Mutating a nanobody against a bacterial ferredoxin

The target is a bacterial ferredoxin, with this sequence: MPDPQNRVAFNVPGRWYIDASCVNCGLCPAEVPDVFRETPDGISSYVWRQPQSPQGEAACEDMAGRCPTNSIGNDGAVAITEDAAMLPRHA

The binder is a nanobody (VHH), which starts from this sequence: QVQLQESGGGLVQPGGSLRLSCAASGSTSSIILNGWYRQAPGKQRELVAAIDSNGGTYYADSVKGRFTISRDNAKNTVYLQMNSLKPEDTAVYYCTAADILYKRKYWGQGTQVTVSS

Computed backbone of the complex, before any changes:
């Protein structure tokens, strides 16, 4: 199970994220380049842009099922939304 | 550690075929994905095909229907059958192996494929 508390630091905020179990196999940035990129250090993949359409969401769901290390999560917005609602940043 | 050696590249006319081979040696039991990347001059390298430990495959849109990845586990060898080759397929082709135990991706040295009339 991907862990939203263990996400790779490069992920943009949102529902989708890559966690630190990623081995950078190359599959998700190849399949869904609108959402996934390789980190600059080449160690992992990350979410650089949240999906922008229902088709993008479906592509991420499919990719999560195909990730060989099960490192793609879709519960990142629950943690971020709860944090933002309960603990306002600098406000 | 895993070592990868590509072979089978060369010069071929448009519409022709090549079969690339990627022989693996060393400790291969923790490899979870084998892949083929290509890099043309002045371009970023791209993953063109991959096969996971369950036999699931990936193909880039630019090669779907023309390229086929396969693996012979008894020989520790991954193949890329490339049919209906186009000048756009000209690149150095690299095989890769992603390792869950050592959390790294191994690379071969590459083999040149040139599609030209």
């Amino acid at each position: 199970m991907p862990d939203p508390q263990n996400r790779v630091a490069f992920n943009v905020p949102g529902r989708w994220y890559i966690d630190a179990s990623c081995v950078n196999c190359g599959l998700c940035p190849a399949e869904v380049p609108d959402v996934f990129r390789e980190t600059p250090d080449g160690i992992s993949s990350y979410v650089w842009r949240q999906p922008q359409s229902p088709q993008g969401e479906a592509a991420c769901e499919d990719m999560a099922g195909r990730c060989p290390t099960n490192s793609i999560g879709n519960d990142g917005a629950v943690a971020i939304t709860e944090d933002a609602a309960m603990l306002p940043r600098h406000a | 550690q895993v070592q990868l050696q590509e072979s089978g590249g060369g010069l071929v006319q448009p519409g022709g075929s090549l079969r690339l081979s990627c022989a693996a040696s060393g400790s291969t039991s923790s490899i979870i994905l084998n892949g083929w990347y290509r890099q043309a001059p002045g371009k970023q390298r791209e993953l063109v095909a991959a096969i996971d430990s369950n036999g699931g495959t990936y193909y880039a849109d630019s090669v779907k229907g023309r390229f086929t990845i396969s693996r012979d586990n008894a020989k520790n060898t991954v193949y890329l059958q490339m049919n209906s080759l186009k000048p756009e397929d000209t690149a150095v082709y690299y095989c890769t192996a992603a390792d869950i135990l050592y959390k790294r991706k191994y690379w071969g040295q590459g083999t040149q494929v040139t599609v030209s009339s």

The site of interest on the target includes the loop stretch A20, S21, C22, V23, N24, C25 and G26, the helical residues L27, A30, E31 and R66, and the loop residues P68 and T69. It offers a mix of nonpolar side chains, polar loop groups and charges of both signs. Residues are numbered sequentially along each chain, without an antibody numbering scheme.

Every structure here is a computer model, and calculation rather than experiment decides whether a mutation strengthens binding, weakens it or leaves it alone. Each round mutates the nanobody and compares the result with the parent sequence, meaning the best design so far. The first parent sequence is the starting nanobody, which the modelling cannot place on the target with confidence.

What happens when G56->K in CDR2 is combined with A98->G in CDR3? The variant is predicted to bind worse. One mutation puts a long, positive side chain where there was none, and the other removes a methyl group and frees the backbone. Neither parent nor variant has a dependable position on the target, so contacts cannot explain the result, and both mutations are dropped.

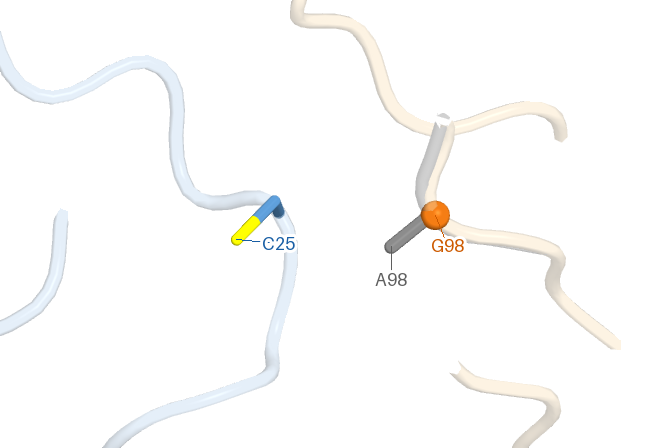
A98->G near target C25, with the old binder laid onto the new pose; in the close-ups the old side chain is gray, the new one orange and the target's residues blue. Throughout, dashed lines are the polar contacts of just the one model drawn; the text goes by what most predictions agree on, which may be fewer bonds.

How does the nanobody respond to D52->F in CDR2? This mutation is predicted to impair binding. It trades a small acid for an aromatic ring, which could in principle cover nonpolar surface. The placement remains uncertain, however, so there is no telling what the ring meets. The parent sequence keeps D52.

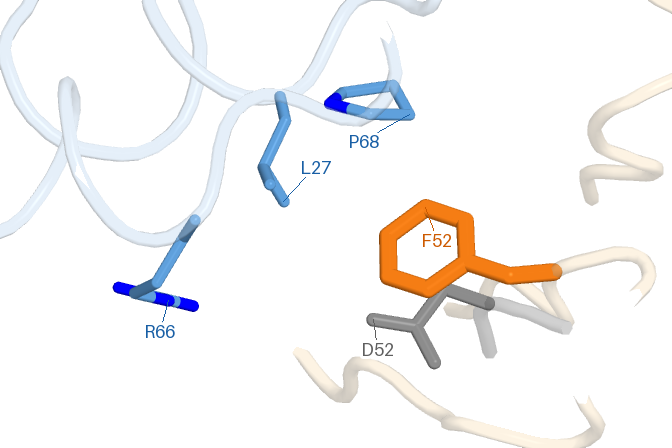
D52->F, shown with target L27, R66 and P68.

What comes of L33->K in CDR1 together with G56->E in CDR2? Predicted binding is worse. A hydrophobic side chain becomes positive, and a flexible glycine becomes an acid. Charged groups are costly to bury without partners, but the model is too unsure of the complex to show whether that matters here. Neither mutation is kept.

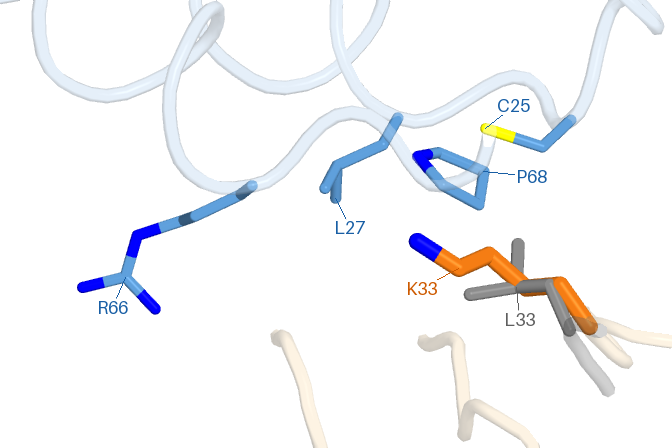
L33->K, shown with target C25, L27, R66 and P68.

What is the effect of Y58->E in CDR2 with D99->N in CDR3? The pair is predicted to impair binding. Nanobody position 58 gives up a broad ring for a negative charge, while position 99 loses its charge and keeps roughly its shape. No trustworthy interface appears, and the loss cannot be assigned to either mutation.

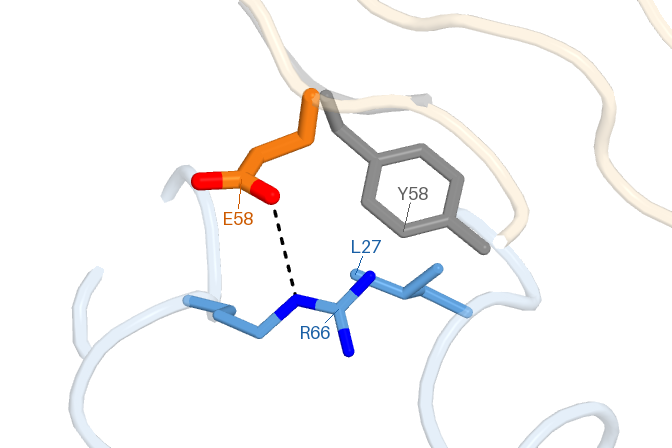
Y58->E near target L27 and R66, with the old binder laid onto the new pose.

What about Y58->M in CDR2 and K103->I in CDR3? This variant is also predicted to bind worse. Both new side chains are nonpolar, replacing the tyrosine's ring and hydroxyl and the lysine's charged amine. The added hydrophobic character does not settle the nanobody on the target, and the parent sequence stays as it is.

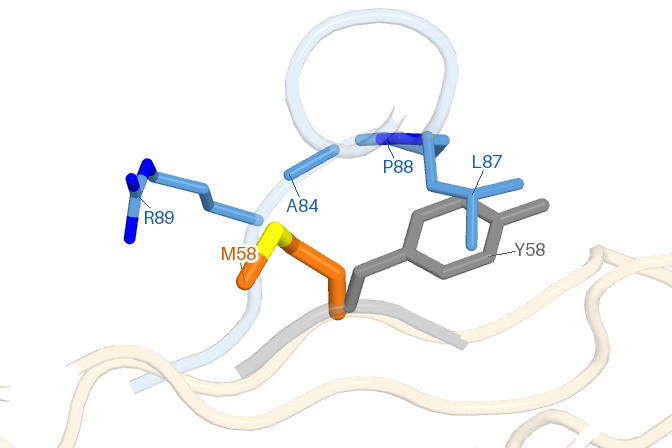
Y58->M near target A84, L87, P88 and R89, with the old binder laid onto the new pose.

What does Y58->Q do by itself? It is predicted to impair binding. Glutamine can make hydrogen bonds but lacks tyrosine's flat aromatic face. Because this round changes only one residue, it shows a predicted preference for tyrosine over glutamine here, although the uncertain placement hides the reason. Y58 stays.

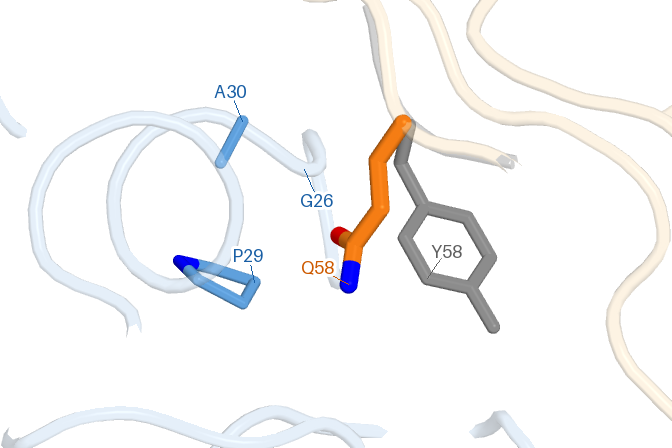
Y58->Q near target G26, P29 and A30, with the old binder laid onto the new pose.

How do the neighboring CDR2 mutations T57->R and Y58->D fare? The nanobody is predicted to bind worse with them. They set opposite charges side by side and again remove the ring at position 58. The target has charged residues that might pair with either, but no reliable model supports such a pairing. Both are discarded.

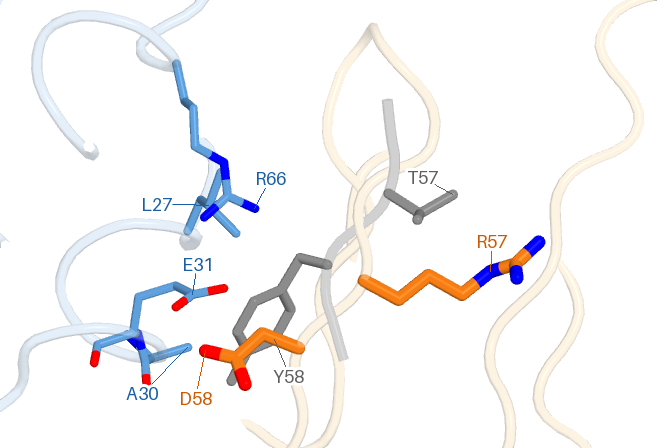
Y58->D and T57->R, shown with target L27, A30, E31 and R66.

And if Y58->D is paired with I32->T in CDR1? Again the prediction is worse binding. Both positions become smaller and more polar, and the nanobody still has no well-defined position on the target. Every variant lacking Y58 has so far fallen behind the parent sequence, which hints that the tyrosine is useful, though most of them carry a second mutation.

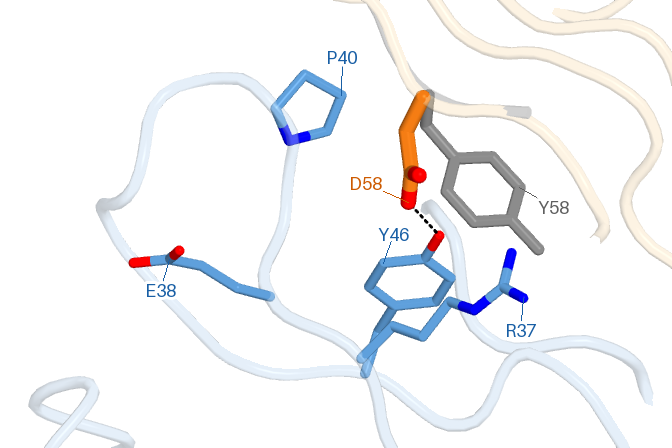
Y58->D near target R37, E38, P40 and Y46, with the old binder laid onto the new pose.

What follows from N34->D in CDR1 with D52->L in CDR2? Together they are predicted to impair binding. An acid appears at position 34, while the one at position 52 gives way to a branched hydrophobic side chain. The complex remains too uncertain for its contacts to explain anything. The starting nanobody is still the parent sequence.

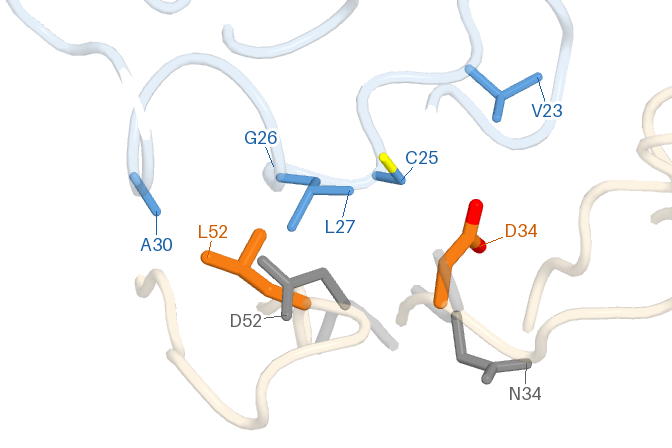
D52->L and N34->D near target V23, C25, G26, L27 and A30, with the old binder laid onto the new pose.

What does T57->F in CDR2 bring? This mutation is predicted to improve binding. The nanobody now has an interpretable position on the target, in which F57 makes a backbone hydrogen bond to target R66. Such a bond does not require an aromatic ring, so the phenylalanine may act indirectly, perhaps by influencing how CDR2 sits. The F57 variant becomes the parent sequence.

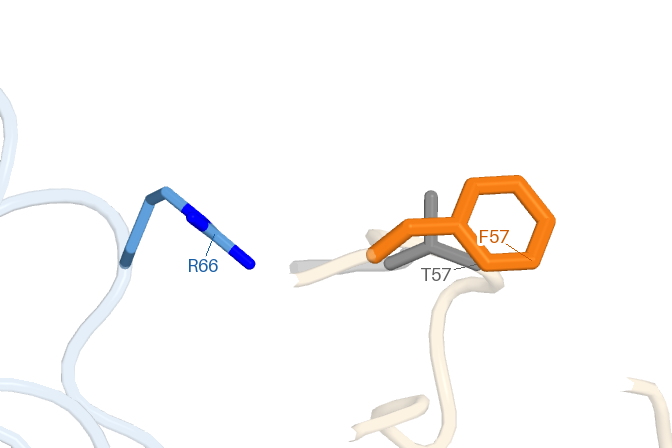
T57->F, shown with target R66.

What happens with D52->L and the reversal F57->T, both in CDR2? The variant is predicted to bind better. Nanobody D52 had no lasting contact with the target, whereas L52 rests against target L27 and P68. Position 57 loses its hydrogen bond to target R66 and no longer holds a steady contact. Leucine and proline offer hydrocarbon surfaces, which plausibly suit a leucine better than a charged aspartate.

This new parent sequence differs from the starting nanobody only by D52->L, so that mutation alone is enough for a predicted gain over the start. The same leucine fared worse when accompanied by N34->D, and phenylalanine alone also fared worse, so being hydrophobic at position 52 is no guarantee.

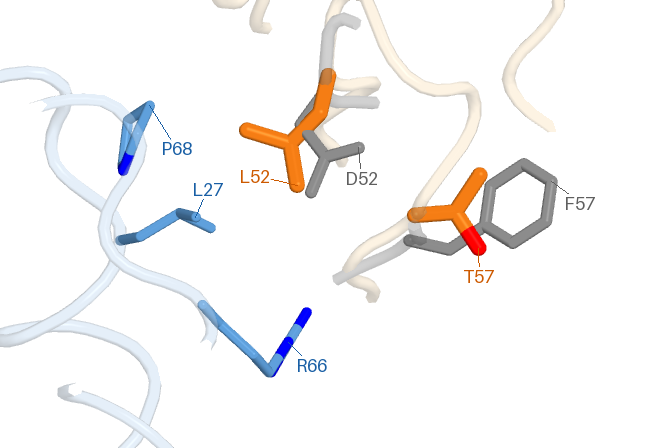
D52->L and F57->T, shown with target L27, R66 and P68.

Where do L33->S in CDR1 and D99->E in CDR3 lead? They are predicted to improve binding. Nanobody L33 lay against target C25 and L27, while the smaller S33 only grazes C25. E99, like the aspartate before it, just brushes target V23. Other CDR3 contacts shift: nanobody A98 moves from target C25 to V23, and nanobody K103 comes to rest against target S21.

One reading is that less bulk at position 33 lets CDR3 settle differently along the target loop. The longer acid at position 99 could contribute as well, and this round cannot separate the two. Both pass into the parent sequence.

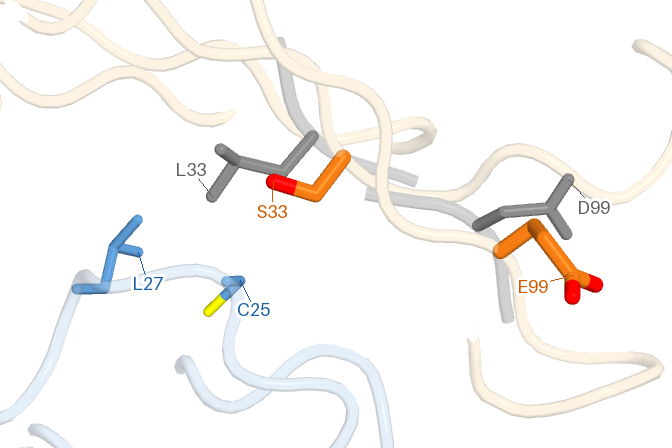
L33->S and D99->E, shown with target C25 and L27.

What is the result of N34->D in CDR1 with L52->F in CDR2? This combination is predicted to bind better. Nanobody F52 keeps the leucine's contacts with target L27 and P68 and also reaches target C25. Position 34 has no steady target contact as either asparagine or aspartate, and framework residue L47 of the nanobody loses touch with target L27.

The ring's wider coverage of a nonpolar patch is a plausible explanation, although an indirect effect of D34 cannot be excluded. Both mutations appeared in earlier variants that were predicted to bind worse, so context matters. Perhaps S33 leaves room beside target C25 and L27 that L33 used to occupy. F52 and D34 join the parent sequence.

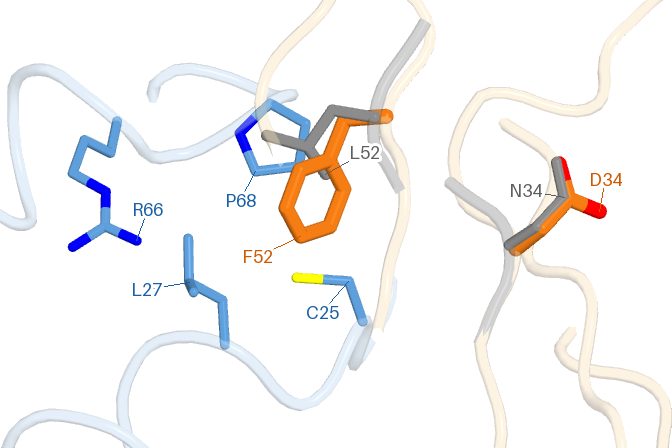
L52->F and N34->D, shown with target C25, L27, R66 and P68.

How does F52->W in CDR2 compare? The variant is predicted to bind far worse. Nanobody W52 still lies against target L27 and P68, but the contact with target C25 is gone. As this is the only mutation, the loss belongs to it. The larger indole probably cannot sit as the phenyl ring does, which suggests that shape matters more here than sheer hydrophobic area. F52 is retained.

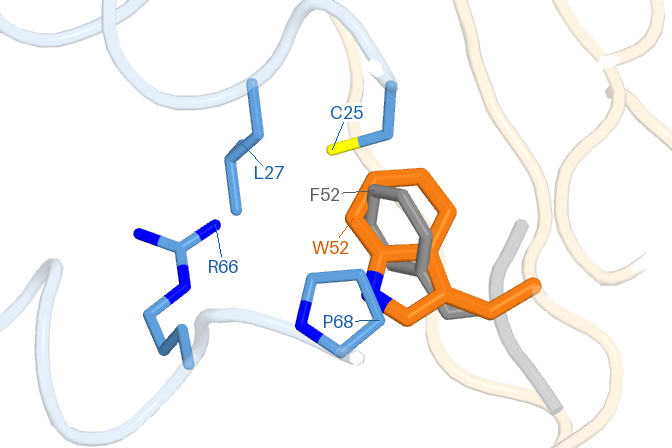
F52->W, shown with target C25, L27, R66 and P68.

What do S33->G in CDR1 and Y58->E in CDR2 do together? They are predicted to impair binding severely, and the nanobody can no longer be placed with confidence. In the parent sequence, S33 makes only glancing contact with target C25, whereas Y58 spreads across target L27, A30 and E31.

Glutamate would remove that aromatic cover and could bring a negative charge close to target E31. This interpretation agrees with the earlier losses whenever Y58 was replaced, but glycine may also loosen CDR1, so the cause is not isolated. Neither mutation is carried forward.

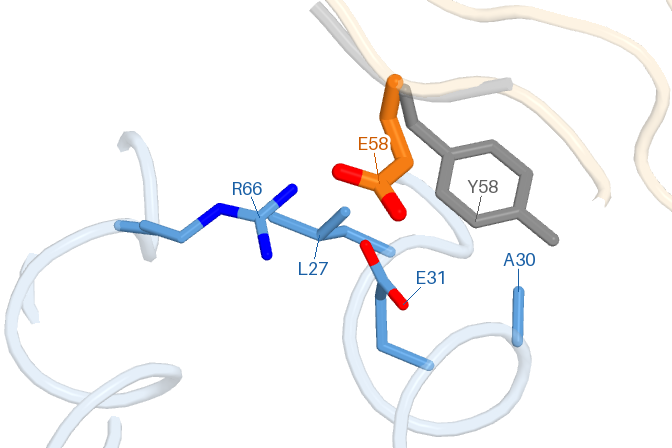
Y58->E near target L27, A30, E31 and R66, with the variant laid onto the earlier design's pose.

How does the design take S33->E in CDR1 with E99->D in CDR3? Predicted binding is much worse. Nanobody E33 presses against target C25, which serine only grazed, while D99 keeps the same faint contact with target V23. More contact is not necessarily useful: a carboxylate against a cysteine may lose water without gaining a charged partner. Shortening the acid at position 99 may also cost something, and the parent sequence is unchanged.

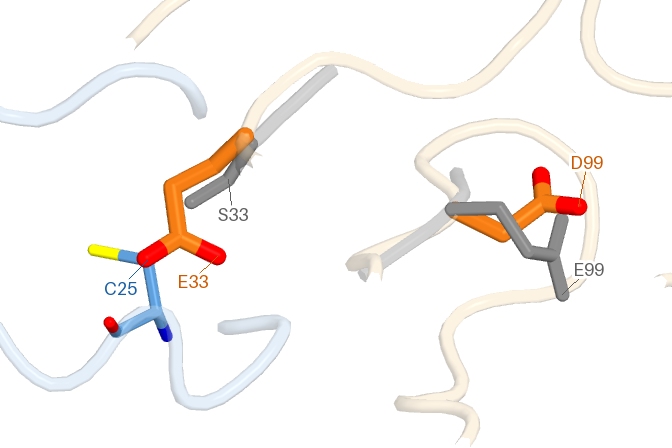
S33->E and E99->D, shown with target C25.

What about A98->V with E99->D, both in CDR3? This variant is predicted to bind far worse. Nanobody V98 sits against target V23 as the alanine did, and position 99 still only skims that residue, so the contacts do not explain the drop. The branched valine may crowd the loop. However, E99->D is shared with the previous round and could contribute to both losses. Both mutations are dropped.

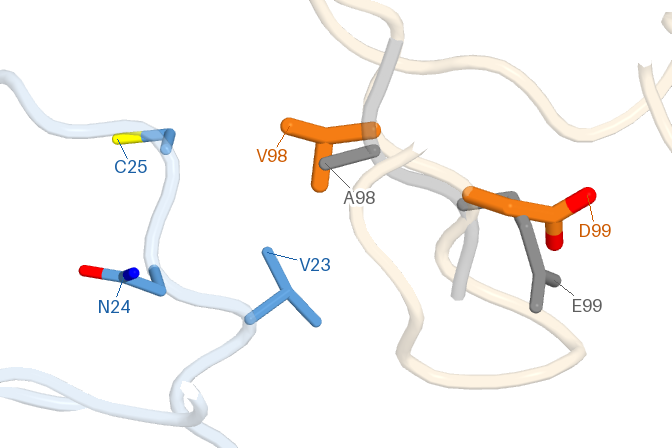
A98->V and E99->D, shown with target V23, N24 and C25.

The best design overall is the one produced by the round that combines N34->D with L52->F. Relative to the start it carries L33->S, N34->D, D52->F and D99->E. It is predicted to bind far better than the starting nanobody, and its interface is modelled with confidence.

Its sequence is: QVQLQESGGGLVQPGGSLRLSCAASGSTSSIISDGWYRQAPGKQRELVAAIFSNGGTYYADSVKGRFTISRDNAKNTVYLQMNSLKPEDTAVYYCTAAEILYKRKYWGQGTQVTVSS

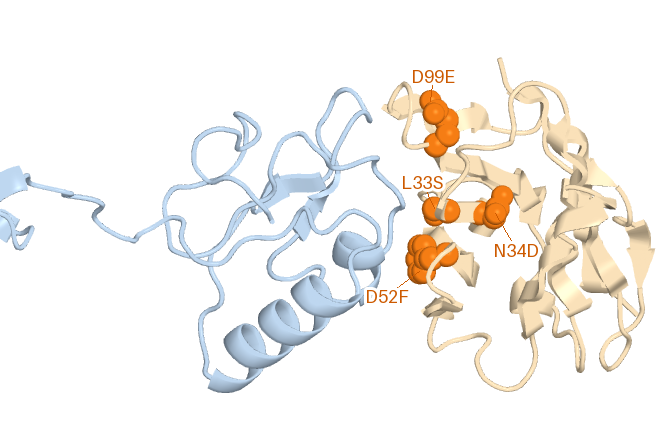
The whole final complex, with the target in pale blue, the binder in pale orange and the side chains that differ from the start as orange spheres.

The predictions favor a binder that covers the target's nonpolar surface around L27 with well-fitted rings. Nanobody F52 spans target C25, L27 and P68, and nanobody Y58 covers target L27, A30 and E31. Framework L47 adds a hydrophobic side chain against target G26 and A30, though it was never mutated.

Along the target loop, the models favor a small nonpolar residue flanked by hydrogen bond donors. Nanobody A98 meets target V23. Nanobody K103 hydrogen bonds to the backbone of target A20 and leans on S21, while nanobody K105 lies along target N24 and hydrogen bonds to its backbone. Neither lysine was tested alone, so their roles rest on the modelled structure.

In this setting the predictions also favor keeping the nanobody's small, polar S33 together with D34 and E99, although these make little or no target contact and their separate contributions are unknown. The clearest things to avoid are tryptophan at position 52 and the loss of tyrosine at position 58. Charge or glycine at position 33, glycine or valine at position 98, and a return to aspartate at position 99 also call for caution, though each was tried only alongside another mutation.